# Designing a minibinder against a Rhizobium response regulator

The target was a response regulator receiver domain-containing protein from Rhizobium.

Target sequence: MPSTSALEGTVVIVQDEADIARRLELALSQAGATVFVTSAIRETVDLMWSLKPSAVLLDPVPDTVGALFLAAQAKEQGIVLIHHADGDQGPCDIRVARTRGASAVVDALVARFPADA

Starting binder: PTREELIATYENIKSLLEQILDYIEKGEKVPKSLIEAFQRYLADDFGQDFVNMINFDSDDDVREAAILFGIRRRGKLINQLEAL

This is the structural model for those sequences.
């Protein structure tokens, strides 16, 4: 039987609109992740140092300084950057189309952070 | 580096960023020398390609970059001090 704790031990920061972030938080938590929700890029950048998350998941705003900083900092810290967005909105490690639901995001993270190897 | 050296580096960066932000708040043009110093710090951290992606002719972009760089360098300092 597949485990509902597939993301146990992962820490994920989710930055998105409140309704979407709530759905993502629920789905990720149900898969075992520890989830922190942010609403602002400045908060996300700050928390990346204190939480040292496994991944950051967001809908980037293209051509913004915030997106550039977040990508550069994620690369430096070895944090997996996931865009839940349509199209190519800049550098990231994983892209999940905005039209796909929270389960697709969970599946992508499970594939990236497999339990027991 | 020593604790004192790490703190001094951060204080210099914080002072630079505060000056840049003050010019923007007053609606004045940020002196080129301050922008160039900021670009040098950014290039040291993220490389010149990163610097080239930022529009330093936009006060909004410079303000956001300065705020985010300050947040980053404070967090980095705290982590560096904890590692000593």
């Amino acid at each position: 039987m597949p485990s509902t704790s597939a993301l146990e031990g992962t820490v994920v920061i989710v930055q998105d609109e409140a309704d979407i972030a709530r759905r993502l938080e629920l789905a990720l938590s149900q898969a075992g992740a520890t989830v922190f929700v942010t609403s602002a890029i400045r908060e996300t950048v700050d928390l990346m140092w204190s939480l040292k998350p496994s991944a950051v998941l967001l809908d980037p705003v293209p051509d913004t300084v915030g997106a550039l900083f977040l990508a550069a900092q994620a690369k430096e810290q070895g944090i997996v950057l996931i865009h839940h967005a349509d199209g190519d909105q800049g550098p990231c490690d994983i892209r999940v189309a905005r039209t796909r639901g929270a389960s697709a995001v969970v599946d992508a993270l499970v594939a990236r952070f497999p339990a027991d190897a | 580096p020593t604790r004192e050296e790490l703190i001094a580096t951060y204080e210099n960066i914080k002072s630079l960023l505060e000056q840049i932000l003050d010019y923007i708040e007053k609606g004045e043009k940020v002196p080129k020398s301050l922008i160039e110093a900021f670009q040098r710090y950014l290039a040291d951290d993220f490389g010149q390609d990163f610097v080239n992606m930022i529009n330093f002719d936009s006060d909004d972009d410079v303000r956001e970059a300065a705020i985010l760089f300050g947040i980053r360098r404070r967090g980095k300092l705290i982590n560096q001090l904890e590692a000593l």

All structures and binding outcomes here were computed, and none was checked by experiment.

## Round 1: F50L and I67E

Binder F50 lay against target L68, F69 and A72, while binder I67 touched target R42. The takeaway for F50L with I67E was that predicted binding deteriorated.

E67 formed a salt bridge with target R42, but L50 reached only target L68. The new charge pair probably could not repay the lost hydrophobic contact.

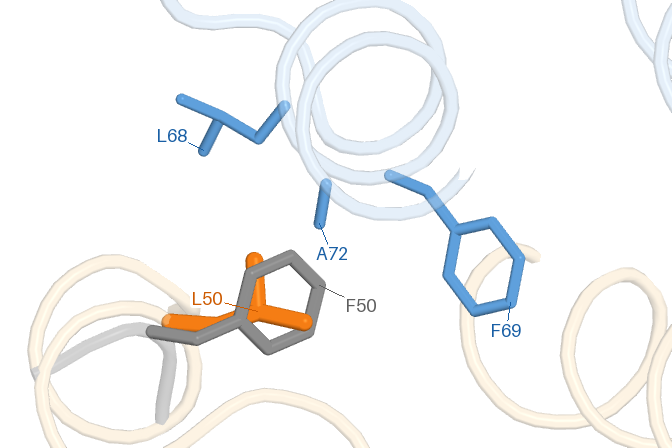
F50L beside target L68, F69 and A72, with the old side chain gray, the new one orange and target residues blue. Throughout, dashed lines are the polar contacts of just the one model drawn; only those that persist from model to model count as bonds in the text.

## Round 2: F46Y and L68F

Binder F46 contacted target F69 and A72, and binder L68 sat among target R42, V45, V65 and F69. The predicted outcome of F46Y with L68F for target engagement was no real change.

Y46 kept the same partners. Binder F68 added target I41 and G66 but left V65, and binder E64 lost its salt bridge to target R42. Gains and losses may have cancelled.

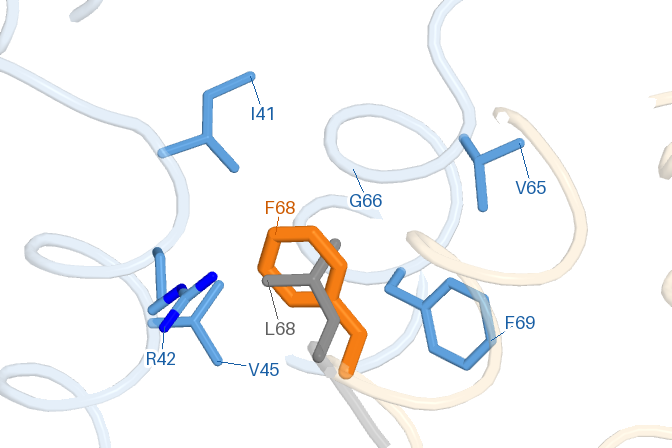
L68F among target I41, R42, V45, V65, G66 and F69.

## Round 3: A65I

Binder A65, in helix 4, only grazed target V65 and F69. Against the target, the A65I variant was predicted to perform better than the baseline, and it became the new baseline.

I65 nestled against both residues, and binder R72 gained a hydrogen bond to target Q73. The larger hydrophobic side chain probably filled space that alanine had left empty.

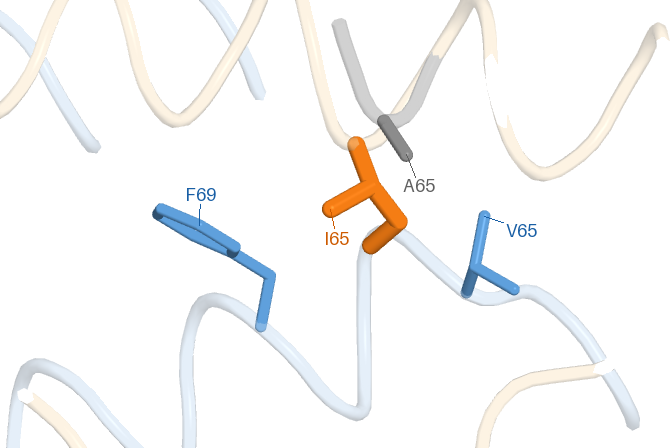
A65I next to target V65 and F69.

## Round 4: F69R and G75V

Binder F69 rested on the target's own F69, and binder G75 brushed target W49. Of the baseline and the F69R/G75V variant, the better predicted binder was the baseline, by far.

The variant could not be placed reliably on the target. Valine may have crowded the tryptophan where glycine had left room, but the paired edits left the cause unresolved.

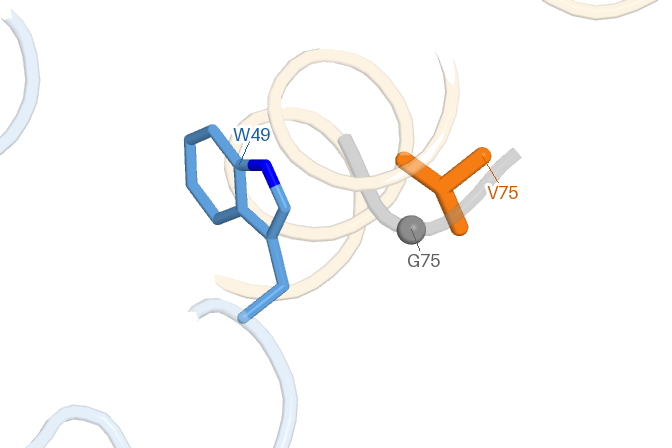
G75V near target W49, with the variant laid onto the earlier design's pose.

## Round 5: F69L and K76M

Binder F69 touched target F69, and binder K76 lay along target W49. Against the baseline, F69L with K76M likely tied on predicted binding.

Both replacements kept those contacts, and binder N79 gained a hydrogen bond to target K52. Apparently neither the ring nor the charge was essential. The baseline was retained.

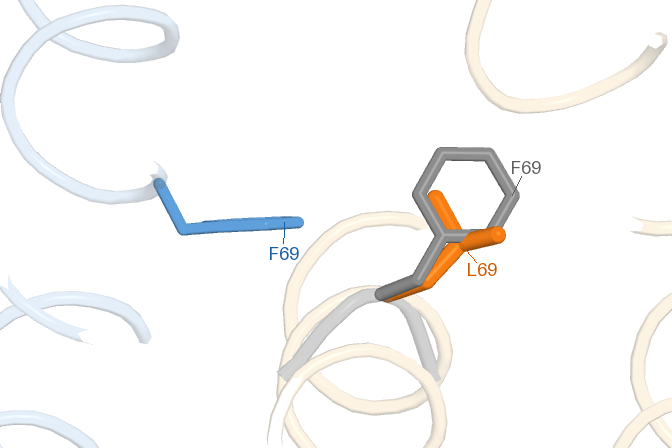
Binder edit F69L opposite target F69.

## Round 6: F50N and I71V

Binder F50 covered target L68, F69 and A72, while binder I71 met target R42, V45 and D46. The takeaway for F50N with I71V was a steep fall in predicted binding.

N50 scarcely reached target L68, and V71 kept only target V45. Binder E64 also lost hold of target R42 and V65. As in round 1, removing the ring at position 50 was a likely cost, here worsened by placing a polar group beside a hydrophobic patch.

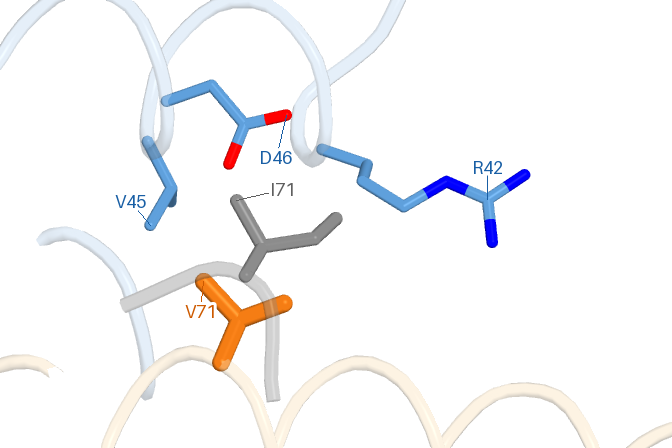
I71V beside target R42, V45 and D46.

## Round 7: F46K and M53V

In the baseline, binder F46 spanned target F69, A72, Q73 and E76, and binder M53 touched target L68. The outcome of F46K with M53V for target engagement was a large predicted loss.

No dependable bound arrangement emerged. Lysine might have suited target E76, but it was probably a poor cover for target F69 and A72. The shorter valine could also have fallen short of target L68.

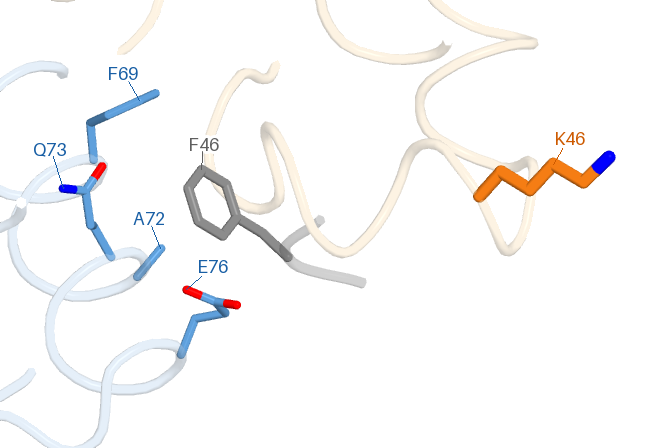
F46K near target F69, A72, Q73 and E76, with the variant laid onto the earlier design's pose.

## Round 8: I65R and R72M

Binder I65 contacted target V65 and F69. Binder R72 touched target F69, hydrogen-bonded to Q73 and formed a salt bridge with E76. Against the target, the I65R/R72M variant performed far worse than the baseline in the prediction.

R65 kept its neighbours and added a salt bridge to target D63, whereas M72 only skimmed target A72 and Q73. Contacts around binder F46 and F50 also shifted. Bringing charge into a hydrophobic site, loosening the contacts at position 72, or both could explain the loss.

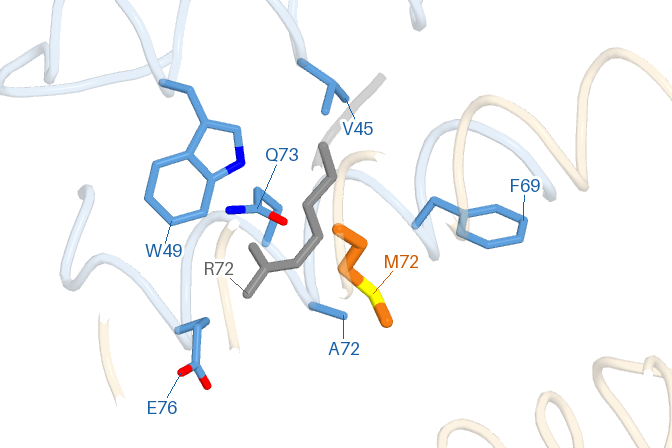
R72M with target V45, W49, F69, A72, Q73 and E76.

## Round 9: E64F and L68F

Binder E64 touched target V65 and formed a salt bridge with R42. Binder L68 lay against target I41, R42, V45 and F69. Between the baseline and the E64F/L68F variant, the modelled advantage went to the baseline by a wide margin.

F64 kept only target V65, binder F68 lost target V45, and binder I67 parted from target R42. Round 2 had tolerated both L68F and the loss of that salt bridge, so crowding was a plausible cause, with two new rings now close to I65.

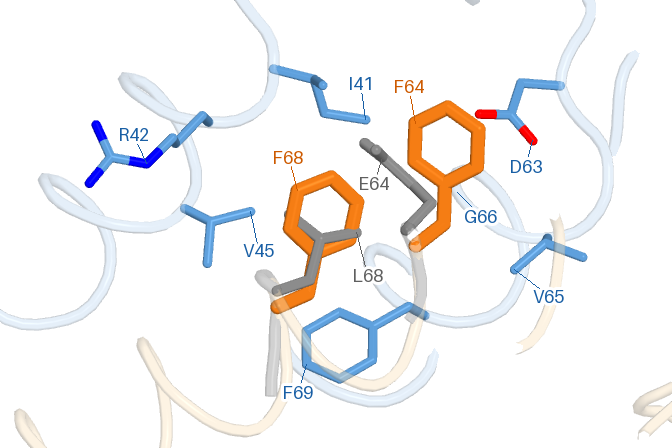
L68F and E64F among target I41, R42, V45, D63, V65, G66 and F69.

## Round 10: D61T

Binder D61, in helix 4, leaned on target V65. Against the baseline, D61T was expected to tie on binding.

T61 kept that contact, and binder R72 gained a hydrogen bond to target W49 involving the backbone. The negative charge at position 61 seemed dispensable, and the edit was not kept.

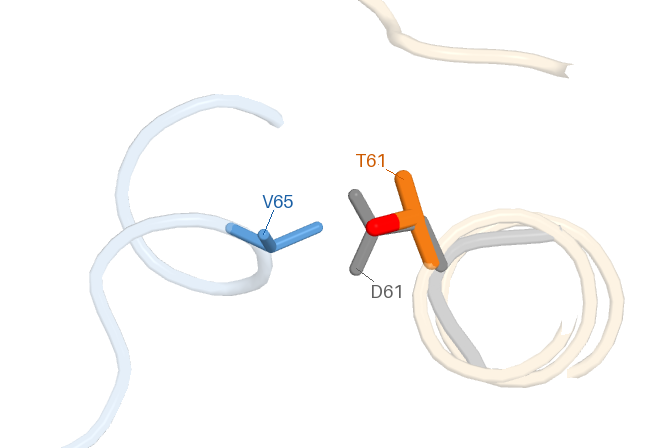
D61T beside target V65.

## Round 11: F46L and F50Y

Binder F46 reached target F69, A72, Q73 and E76, while binder F50 covered target L68, F69 and A72. The takeaway for F46L with F50Y was weaker predicted binding.

Y50 kept its partners, but L46 lost target Q73 and E76. Leucine's shorter reach was a likely cause, although tyrosine's hydroxyl may also have been unwelcome on the hydrophobic patch.

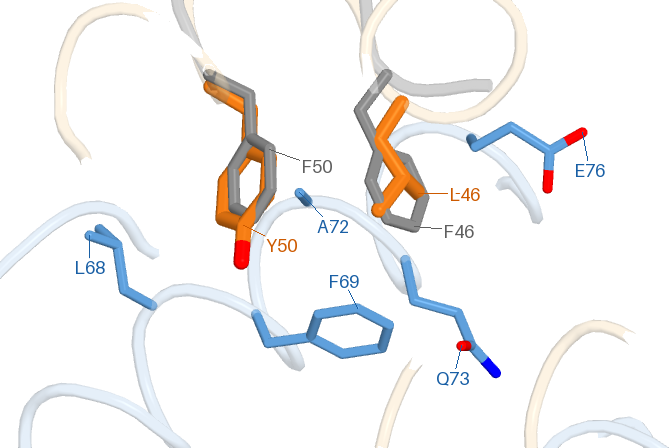
F46L and F50Y against target L68, F69, A72, Q73 and E76.

## Round 12: F50R and K76L

Binder F50 sat on target L68, F69 and A72, and binder K76 flanked target W49. For engagement of the target, the computed outcome of F50R with K76L was a heavy loss.

L76 still touched the tryptophan, but R50 made no lasting contact with the target. Binder D61 and E64 left target V65, though binder R74 gained a salt bridge to target D46. Since position 76 had accepted methionine, the charged replacement for F50 was the likelier cause.

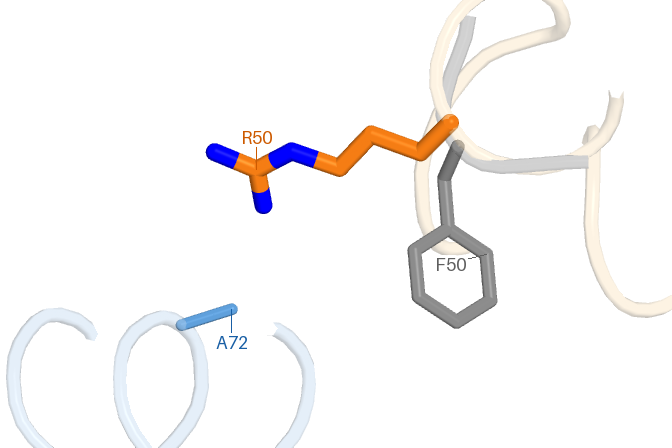
F50R near target A72, with the old binder laid onto the new pose.

## Round 13: I71R and R72Y

Binder I71 contacted target R42, V45 and D46. Binder R72 touched target F69, with a hydrogen bond to Q73 and a salt bridge to E76. Against the target, the I71R/R72Y variant was predicted to outperform the baseline, and both edits were carried forward.

R71 stayed against target R42 and formed a salt bridge with D46. Y72 gave up the bonds to target Q73 and E76 but lay against W49, F69 and Q73, with a backbone hydrogen bond to W49. Binder N79 also hydrogen-bonded to target K52. A ring between the target's aromatics and a positive charge beside its aspartate both made chemical sense, but neither edit was tested alone.

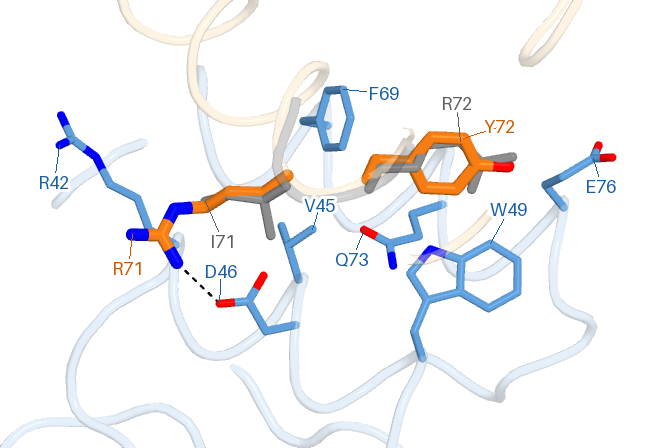
R72Y and I71R among target R42, V45, D46, W49, F69, Q73 and E76.

## Round 14: D45S and F69M

Binder D45, in helix 2, was at the fringe of target E76, and binder F69 rested on target F69. Of the baseline and the D45S/F69M variant, neither was the better predicted binder.

S45 remained marginal, and M69 preserved the contact. Removing an acid near target E76 brought no evident benefit, perhaps because they had hardly met. Neither edit was kept.

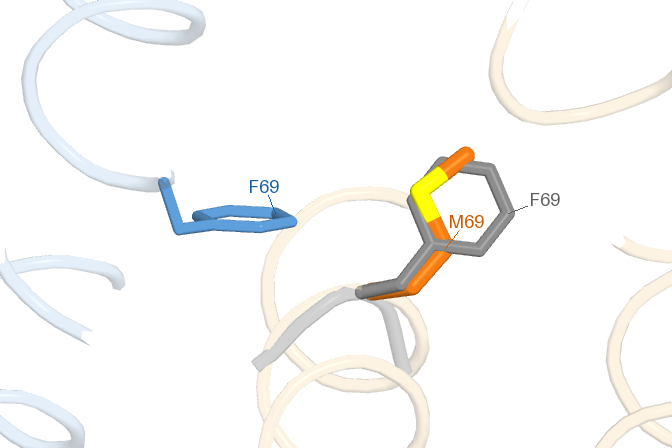
Binder edit F69M facing target F69.

## Round 15: Q48E and N79E

Binder Q48 had no persistent partner on the target. Binder N79 touched target W49 and hydrogen-bonded to K52. Against the baseline, Q48E with N79E came out about even on predicted binding.

E48 remained uninvolved, while E79 kept target W49 and formed a salt bridge with K52. Water may have weakened this charge pair enough to leave it no better than the hydrogen bond. The baseline stood.

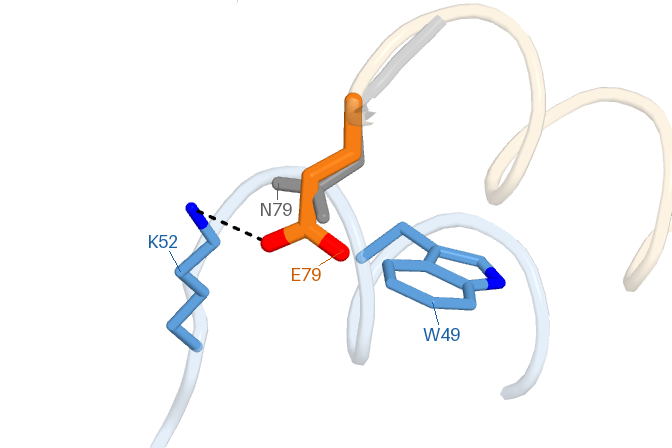
N79E beside target W49 and K52.

## Round 16: F69R and R71V

Binder F69 touched target F69, while binder R71 lay against target R42 and paired with D46. The takeaway for F69R with R71V was that predicted binding held steady, so the baseline remained.

R69 still contacted target F69, and V71 met target V45 and D46 without a salt bridge. This suggested that Y72 mattered more than R71 in round 13. It also shifted suspicion toward G75V in round 4 and F50N in round 6, although those edits were made on an earlier baseline.

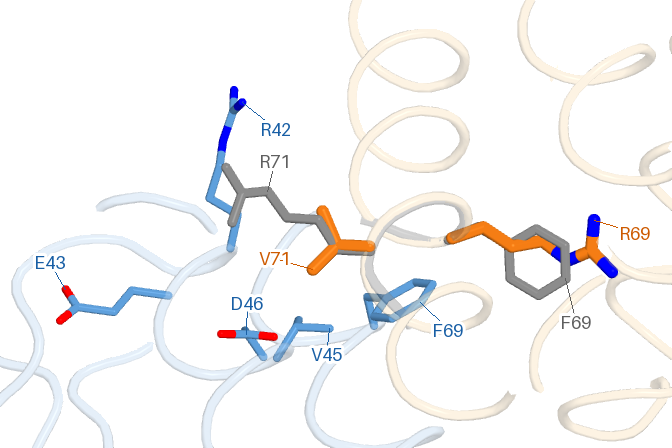
R71V and F69R with target R42, E43, V45, D46 and F69.

## What the predictions favor for this target

The best design came from round 13 and carried A65I, I71R and R72Y. Its interface was modelled with confidence, and its predicted binding was far better than that of the starting binder.

Final binder: PTREELIATYENIKSLLEQILDYIEKGEKVPKSLIEAFQRYLADDFGQDFVNMINFDSDDDVREIAILFGRYRRGKLINQLEAL

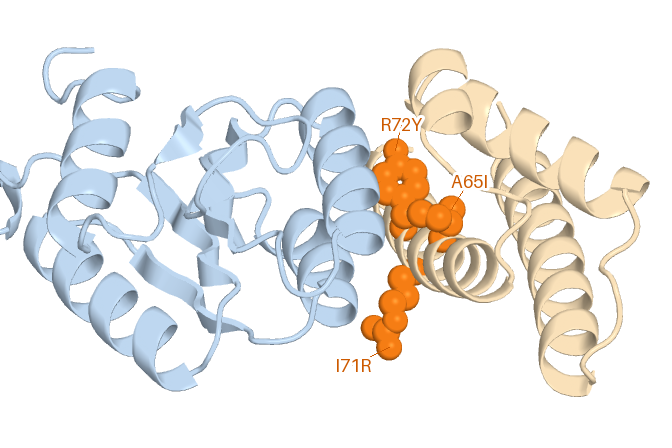
The final complex, with the target pale blue, the binder pale orange and side chains that differ from the start as orange spheres.

The predictions favored close hydrophobic cover of target V65, L68, F69 and A72. On the binder, that meant phenylalanine at 50, an aromatic ring at 46 and isoleucine rather than alanine at 65, supported by M53 and L68. They also favored tyrosine at binder position 72, against target W49 and F69, with arginine or valine at 71.

Binder positions 45, 48, 61, 69, 76 and 79 tolerated substitution, and a new salt bridge was no guarantee of better predicted binding. The changes to avoid, all inferred from paired edits, were replacing F50, removing the ring at 46, putting charge at 65, leaving position 72 loosely engaged, placing rings at both 64 and 68, and probably adding bulk at G75.